A binder that meets a protein along an exposed β-strand faces a mixed chemical problem. It must replace the water around backbone amides with well-aligned hydrogen bonds while accommodating the nonpolar and charged side chains nearby. Such a site was presented here by a molybdenum cofactor nucleotidyltransferase domain protein from Halobacteria, and its partner was an 81-residue minibinder. All structures and binding effects were computed rather than measured.

Target sequence: MSNSDNVVGAVLLAAGRSERFGPENKLLAAIDGRPVVRRAARTLLAASLDDRIAVVGHDAAAVGKALPEGFTIRYNDRYREGQHTSVRAGTAVARKAGWDGALFALGDMPAVDPTTVDALLKSFAEGTGSVVVPTESGSRGNPVLFGASHFDALAEVTGDRGGRALIAACPGVVRVPVDDTGIHRDVDRPEDLNSVRE

Starting binder: PRIDVDEEGGVIFSVEALLLPPAEFARRLARAIVERYRLSPDSEGPIRSAVEEYLISPETFGYDGNHQALVRELAARYRRR

Here is the predicted structure of the unmutated complex.
């Protein structure tokens, strides 16, 4: 039943530009003295993952320096084309590393609880589905775990469809109910920083 | 510190590699390119020079959008002459 031999790593998507945040990079904005992206990364360090990479692009040097030890950095020089290019870059690393699953997390979502990540990992290890998503109050959120059987499809995603279309097309999506509103909370505008502080 | 490339020419490095001097980063990246693409050891010097010339380093990531393509171009250039 359970497959505890799986190797599951995280792909932290941290390459995007901050179109609605103003002139500053939202990933580097501070919440209680710590950059948004660093908070997202520390959630992944606190979870029971086997490996952790961050895909960086916009402000890659600064974003990379904000990351904690324990991360491998993959630079995506096509980040301006859309997040799908960062998904492709992360998938390439996951495939090279031989991961059985890849958990895609967003660098602008600093409020996801590590217990949510562990719940997704546990559900994936049970082997009942190849895509595992969290739900809160009936709504799907992030992060999303894809089994390696989806890596070819992830390598082909486009900007219009991304991973969302892949989830919609997959008959074996497992929904994991969690009590974590952080799966819906991103930082997109400066005022969003205050809601995470509280 | 780990420095590597993937099959698409993507530069991969551990966070600790951010502390390397640019010349040491370039040396290790050139070595990784030669090893990944199974190039002649004689190509390491020219590849290192190209890495340095185009400033393929953590300090220039995000500023020049051609690093992955350049890695693939270097690999193709030295693949068998």
């Amino acid at each position: 039943m359970s497959n505890s031999d799986n190797v599951v790593g995280a792909v932290l998507l941290a390459a995007g530009r901050s179109e609605r945040f103003g002139p500053e990079n939202k990933l580097l904005a501070a919440i209680d003295g710590r950059p948004v992206v660093r908070r997202a990364a520390r959630t992944l360090l606190a979870a029971s993952l086997d490996d952790r990479i961050a895909v960086v692009g916009h402000d890659a040097a600064a974003v990379g320096k904000a990351l904690p030890e324990g991360f491998t950095i993959r630079y995506n020089d096509r980040y301006r084309e859309g997040q799908h290019t960062s998904v492709r870059a992360g998938t390439a690393v996951a495939r090279k590393a031989g991961w059985d699953g890849a958990l895609f997390a967003l660098g602008d979502m600093p409020a996801v609880d590590p217990t949510t990540v562990d719940a997704l990992l546990k559900s994936f290890a049970e082997g009942t589905g190849s895509v595992v998503v969290p739900t809160e109050s009936g709504s799907r959120g992030n992060p999303v775990l894809f089994g390696a059987s989806h890596f070819d499809a992830l390598a082909e995603v486009t900007g219009d469809r991304g991973g969302r279309a892949l989830i919609a097309a997959c008959p074996g999506v497992v929904r994991v109910p969690v009590d974590d509103t952080g799966i819906h909370r991103d930082v997109d505008r400066p005022e969003d920083l205050n809601s995470v502080r509280e | 510190p780990r420095i590597d490339v993937d099959e698409e020419g993507g530069v991969i490095f551990s966070v600790e590699a951010l502390l390397l001097p640019p010349a040491e980063f370039a040396r290790r990246l050139a070595r990784a390119i030669v090893e990944r693409y199974r190039l002649s050891p004689d190509s390491e010097g020219p590849i290192r020079s190209a890495v340095e010339e185009y400033l393929i380093s953590p300090e220039t990531f995000g500023y020049d959008g051609n690093h992955q393509a350049l890695v693939r171009e270097l690999a193709a250039r030295y693949r068998r002459r």

In the starting model, binder Val11, Phe13 and Val15 formed backbone hydrogen bonds with target Tyr75, Ile73 and Phe71, respectively. Binder Asp6 and Glu8 made salt bridges with target Arg74, while binder Phe61 and His67 rested against target Tyr75. Each mutant was made from, and compared with, the reference, meaning the best design up to that point.

The first mutant combined p.Asp4Tyr, p.Phe13Met, p.Phe61Asp and p.Asp64Arg, and was predicted to destabilize the complex. In the reference, binder Asp4 formed a salt bridge with target Lys96, and the two phenylalanines lay against target Ile73 and Tyr75. The substitutions removed that charge and both rings, and reversed a loop charge near target Asp77. The mutant could not be placed reliably on the target, and no single substitution could be blamed.

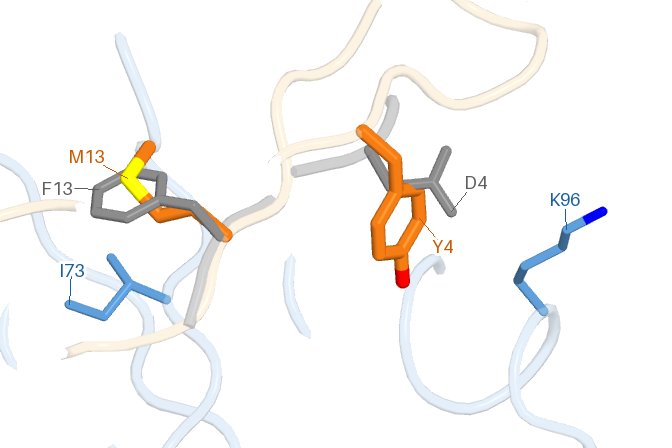
Binder substitutions p.Phe13Met and p.Asp4Tyr with target Ile73 and Lys96; in the close-ups, old side chains are gray, new ones orange and target residues blue. In every panel, a dashed line is a polar contact in that particular model; only those that persist from model to model count as bonds in the text.

For p.Asp6Gln, p.Glu8Trp, p.Gly10Trp and p.Phe61Ile together, the predicted effect was strongly negative. Both binder carboxylates that had paired with target Arg74 were gone, an indole replaced the strand glycine beside that arginine, and the loop lost the ring that had met target Tyr75. Lost charge pairing and crowding were plausible causes, although no dependable bound structure emerged to confirm them.

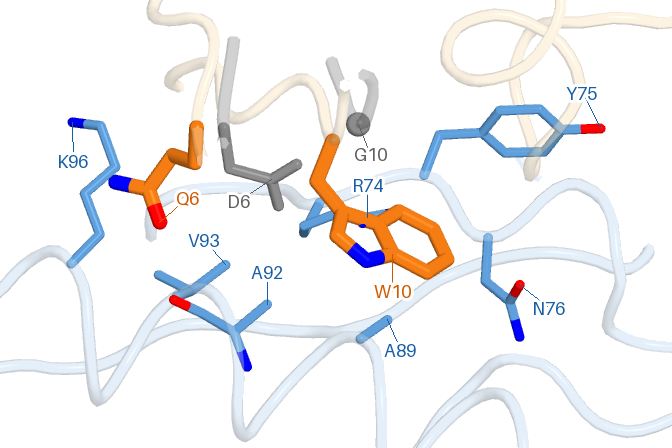
Binder p.Asp6Gln and p.Gly10Trp, superimposed on the reference pose, with target residues including Arg74, Tyr75, Val93 and Lys96.

The single substitution p.Ser14Pro was predicted to leave stability essentially unchanged. Like serine, proline at the end of the binder's second strand only grazed target Phe71 and Thr72. Elsewhere, binder Ile12 gained contact with target Arg74, while binder His67 lost its backbone hydrogen bond to target Asp77. The position apparently tolerated proline's restricted backbone, but the starting design remained the reference.

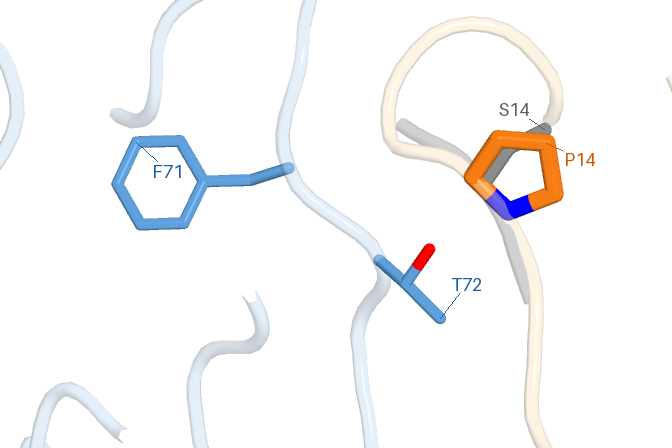
Binder p.Ser14Pro beside target Phe71 and Thr72.

A mutant carrying p.Val11Ile, p.Val15Tyr, p.Glu16Tyr and p.Gly62Trp was predicted to destabilize the complex greatly. Both binder valines had taken part in the backbone pairing, Glu16 had lain near the like-charged target Glu69, and the backbone of binder Gly62 had hydrogen-bonded to target Tyr75. Added bulk at all four sites may have outweighed any relief of charge repulsion, but the new contacts could not be established.

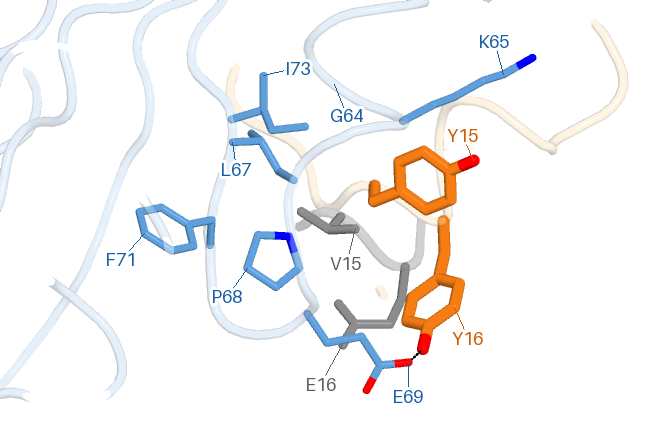
Binder p.Val15Tyr and p.Glu16Tyr with target residues including Leu67, Glu69, Phe71 and Ile73.

The predicted effect of p.Glu59Asn was negative. This binder loop glutamate had made only marginal contact with target Ala61, yet with a shorter, neutral amide in its place the binding mode became uncertain. The contacts did not explain the result.

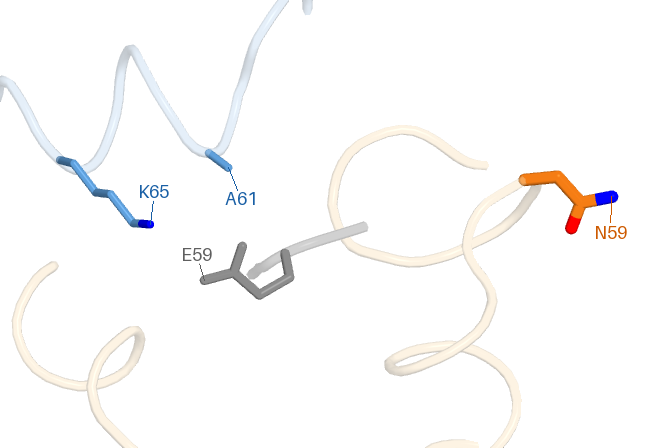
Binder p.Glu59Asn, overlaid on the reference pose, with target Ala61 and Lys65.

Combining p.Phe13Arg, p.Ser14Phe, p.Glu59Val and p.Phe61Ser had a large negative predicted effect. On the binder's pairing strand, a charged side chain replaced the ring against target Ile73, and its small neighbor became aromatic. The loop lost both its glutamate at position 59 and its ring against target Tyr75. Arginine may have suited the nonpolar isoleucine poorly, but with four changes and no trustworthy geometry this remained conjecture.

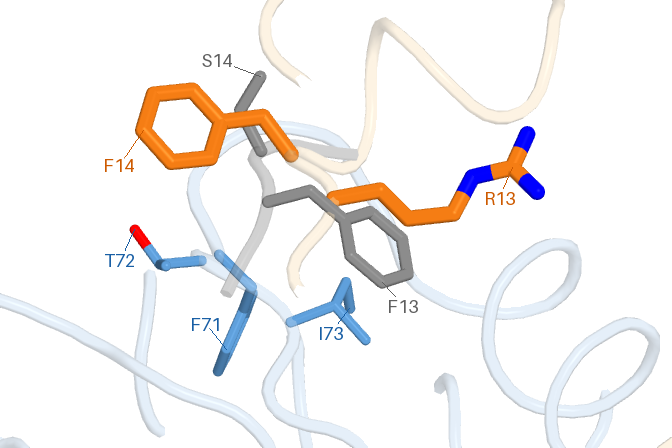
Binder p.Phe13Arg and p.Ser14Phe with target Phe71, Thr72 and Ile73.

On its own, p.Phe61Tyr was predicted to destabilize the complex. The binder's phenyl ring had lain against target Tyr75, and adding a hydroxyl left the mutant without a well-defined bound position. The site may have lacked room for the longer side chain, or a partner to repay the cost of taking its hydroxyl out of water.

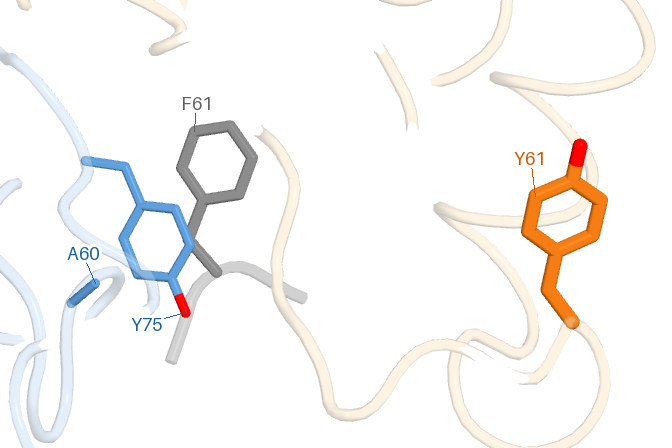
Binder p.Phe61Tyr, placed on the reference pose, with target Ala60 and Tyr75.

With p.Val15Trp, the predicted effect was about neutral. Valine, at the start of the binder's first helix, had nestled against target Phe71 and Ile73. Tryptophan kept the backbone bond to Phe71 but lay against target Leu67, Pro68 and Glu69, and hydrogen-bonded to the target backbone at Gly64 and Leu67. Binder Ile12 gained packing against target Arg74 as binder Glu16 lost it against Glu69. One set of contacts seemed to have been traded for another of similar worth, and the substitution was not retained.

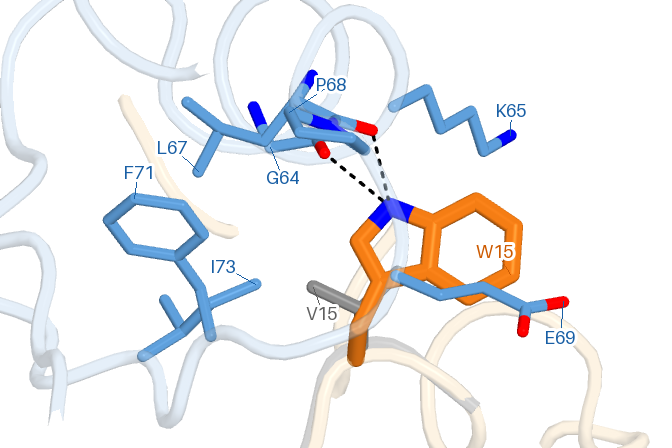
Binder p.Val15Trp with target Gly64, Lys65, Leu67, Pro68, Glu69, Phe71 and Ile73.

A mutant carrying p.Val11Leu, p.Phe13Ala, p.Ser14Pro and p.Phe61Ala was predicted to stabilize the complex greatly. Binder Leu11 kept the backbone bond to target Tyr75 and added side-chain packing against it, whereas Ala61 no longer made steady contact. Binder Ala13 gave up packing against target Ile73 but preserved the backbone bond, and Pro14 stayed peripheral.

The binder also shifted on the target. Its Asp64 formed a backbone hydrogen bond with target Ala60, its Asn66 bonded to the backbone of target Gly57, and its Val15 reached target Glu69. In exchange, binder Asp4 lost its salt bridge to target Lys96, and binder Ile12 and Leu18 lost packing against target Val93 and Lys65. Removing two bulky rings may have let the loop settle closer while leucine took over at Tyr75. The credit could not be divided, although proline alone had been neutral. All four substitutions were carried forward in the new reference.

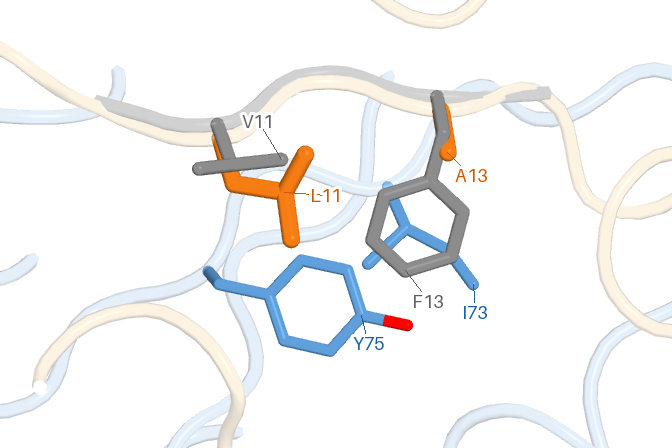
Binder p.Val11Leu and p.Phe13Ala with target Ile73 and Tyr75.

Against this reference, the predicted effect of p.Gln68Phe was strongly negative. Glutamine in the binder's fourth helix had touched both target Tyr75 and Asp77, but phenylalanine retained only Asp77. The preceding binder loop lost the hydrogen bonds from Asp64 to target Ala60 and Tyr79, and from Asn66 to target Gly57. The rigid ring probably fitted this polar surface badly enough to unseat its neighbors.

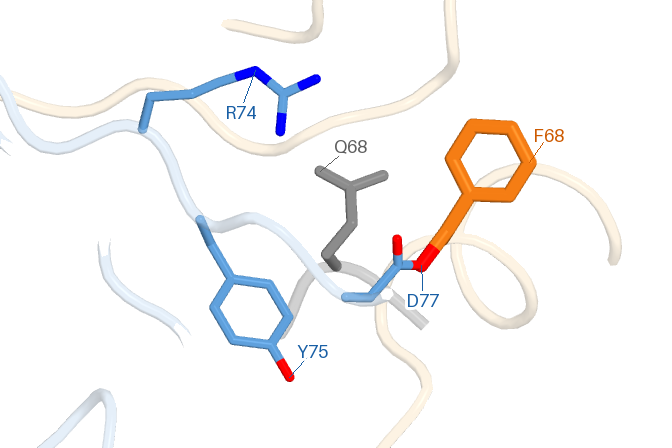
Binder p.Gln68Phe with target Arg74, Tyr75 and Asp77.

The substitution p.Asn66Met was predicted to destabilize the complex severely. The binder's loop asparagine had hydrogen-bonded to the backbone of target Gly57 and Asn76 while fitting against Ala60 and Asp77. Methionine merely brushed target Tyr75. Despite some new contacts elsewhere, binder Glu8 lost its salt bridge to target Arg74, and binder Leu11 and Val15 lost packing against target Tyr75 and Glu69. A longer side chain without an amide appeared unable to anchor the loop.

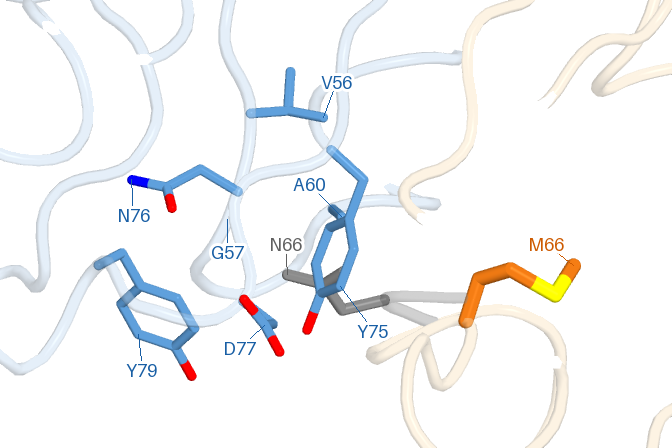
Binder p.Asn66Met with target residues including Gly57, Ala60, Tyr75, Asn76 and Asp77.

At the same position, p.Asn66Asp had a large negative predicted effect. The hydrogen bonds to target Gly57 and Asn76 disappeared, the new carboxylate sat near target Asp77, and binder Asp64 lost its backbone bond to target Ala60. Because aspartate nearly matched asparagine in shape, the result pointed to chemistry: a hydrogen-bond donor had been exchanged for a repulsive charge. A missing donor was the feature it shared with methionine.

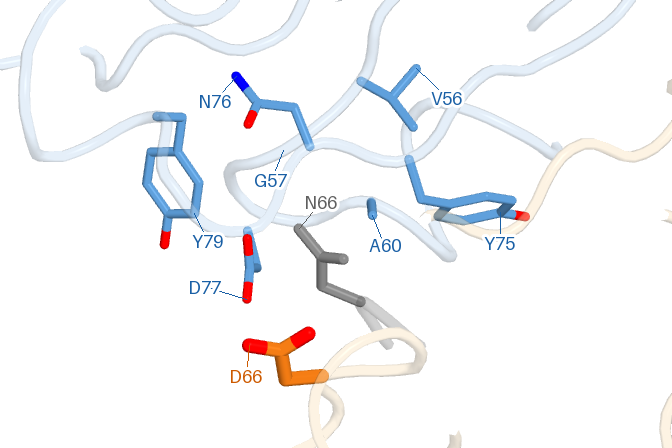
Binder p.Asn66Asp with target residues including Gly57, Ala60, Asn76 and Asp77.

When p.Ile56Thr, p.Asn66Asp, p.His67Tyr and p.Arg72Asp were combined, the predicted effect was negative. Binder Asp66 again lay near target Asp77, and the backbone bond to target Ala60 was again lost. Charge reversal at binder position 72, in the fourth helix, removed a salt bridge to Asp77. Binder Tyr67 met target Tyr75 as histidine had, and binder position 56 still made no steady contact. The penalty was milder than for p.Asn66Asp alone, a difference the contacts left unexplained.

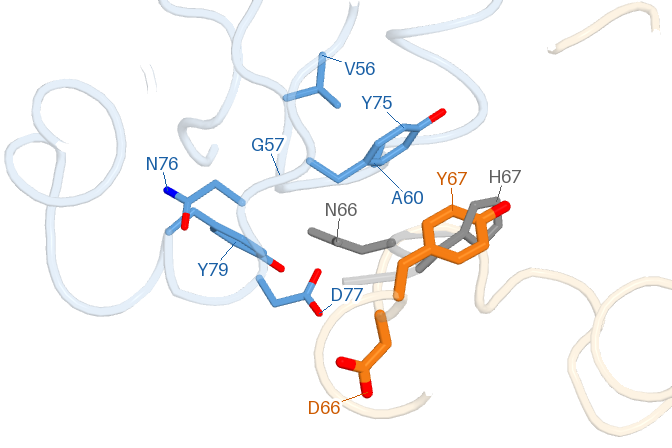
Binder p.Asn66Asp and p.His67Tyr with target residues including Gly57, Tyr75, Asn76 and Asp77.

The p.Val15Ser substitution was predicted to destabilize the complex strongly. In the reference, this binder valine was cradled by target Leu67, Pro68, Glu69, Phe71 and Ile73. Serine could in principle have kept the backbone bond to Phe71, yet no reliable binding mode was found. Together with the earlier tolerance of tryptophan, this suggested that the patch needed nonpolar surface that a small hydroxyl side chain could not supply.

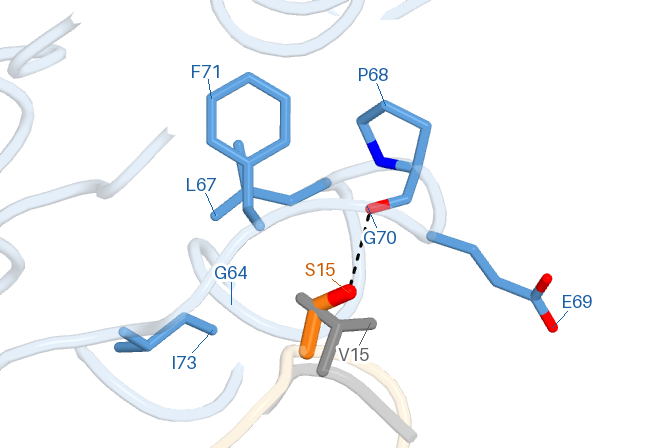
Binder p.Val15Ser with target residues including Leu67, Pro68, Glu69, Phe71 and Ile73.

For p.Leu11Ser, the predicted effect was negative and large. Leucine on the binder's pairing strand had engaged target Tyr75 through both backbone and side chain, whereas the serine mutant's placement was unresolved. Valine had supported the pairing without that packing, so the lost contact was perhaps only part of the cause. Serine may also have supported the strand less well, or left its hydrogen bonds more exposed to water.

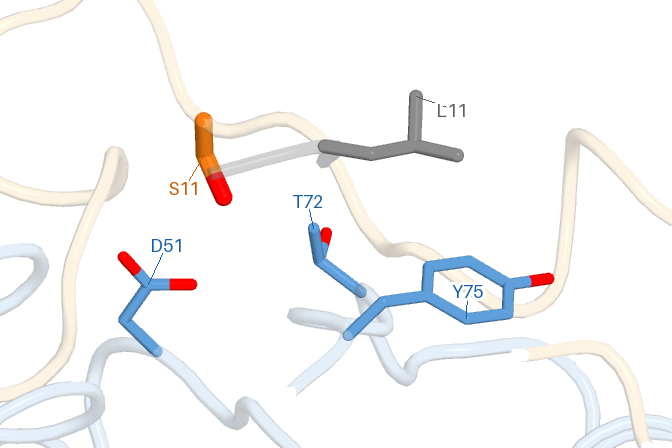
Binder p.Leu11Ser, superimposed on the reference pose, with target Asp51, Thr72 and Tyr75.

The substitution p.Tyr54Phe was predicted to stabilize the complex. Neither ring, in the binder's third helix, made lasting contact with the target, so the effect appeared indirect. Binder Glu16 gained a hydrogen bond to the backbone of target Gly70, and binder Pro58 and His67 closed against target Ala61. Target Ala60 meanwhile lost its backbone bond with binder Asp64 and its packing with binder Asn66. Removing the hydroxyl may have adjusted the binder's internal packing and hence the seating of its loop. The substitution was retained.

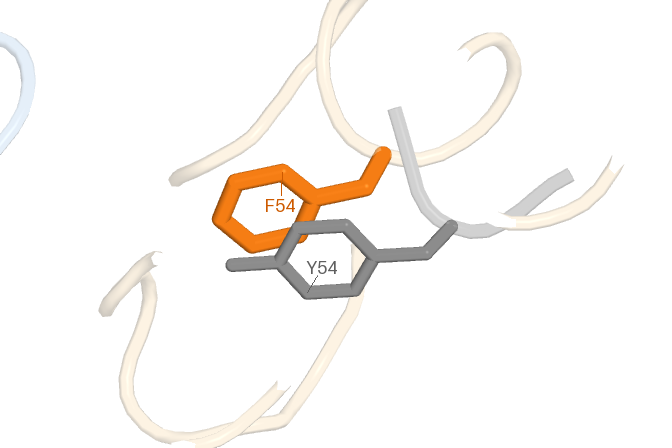
Binder p.Tyr54Phe, with no target residue near enough to be drawn.

This mutant was the best design overall. It carried p.Val11Leu, p.Phe13Ala, p.Ser14Pro, p.Tyr54Phe and p.Phe61Ala, which together were predicted to stabilize the complex greatly relative to the start, and its interface was modelled with confidence.

Final binder: PRIDVDEEGGLIAPVEALLLPPAEFARRLARAIVERYRLSPDSEGPIRSAVEEFLISPETAGYDGNHQALVRELAARYRRR

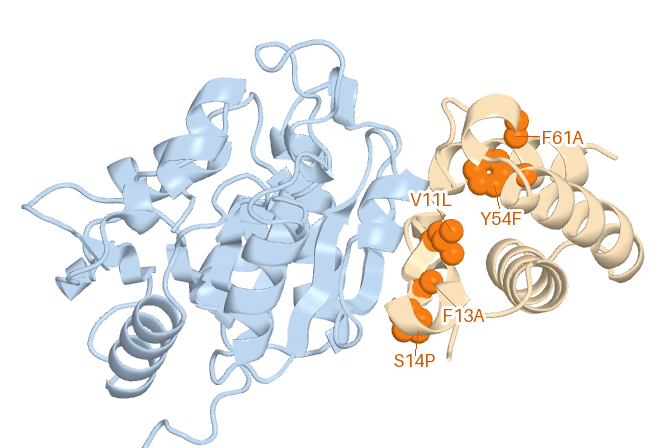
The whole final complex, with the target in pale blue, the binder in pale orange and side chains that differ from the start as orange spheres.

The predictions favored a binder whose backbone at positions 11, 13 and 15 paired with target Tyr75, Ile73 and Phe71. Nonpolar side chains suited both ends of this stretch, with leucine at 11 against Tyr75 and valine at 15 in the patch running from target Leu67 to Ile73. Alanine at binder positions 13 and 61 was favored as part of a set with Leu11 and Pro14, and phenylalanine was preferred to tyrosine at 54, away from direct contact.

Around target Asp77, the predictions favored polar complementarity: a neutral asparagine at binder position 66 to bond with the target backbone, glutamine at 68 beside it, and a retained Arg72 opposite the carboxylate. The best design also kept binder Asp6 against target Arg74 and binder Asp64 against target Arg80, although none of these salt bridges was tested alone. The changes to avoid, as predicted, were serine at binder positions 11 or 15, methionine or aspartate at 66, phenylalanine at 68, tyrosine at 61, asparagine at 59, and several bulky additions at once along the pairing strand.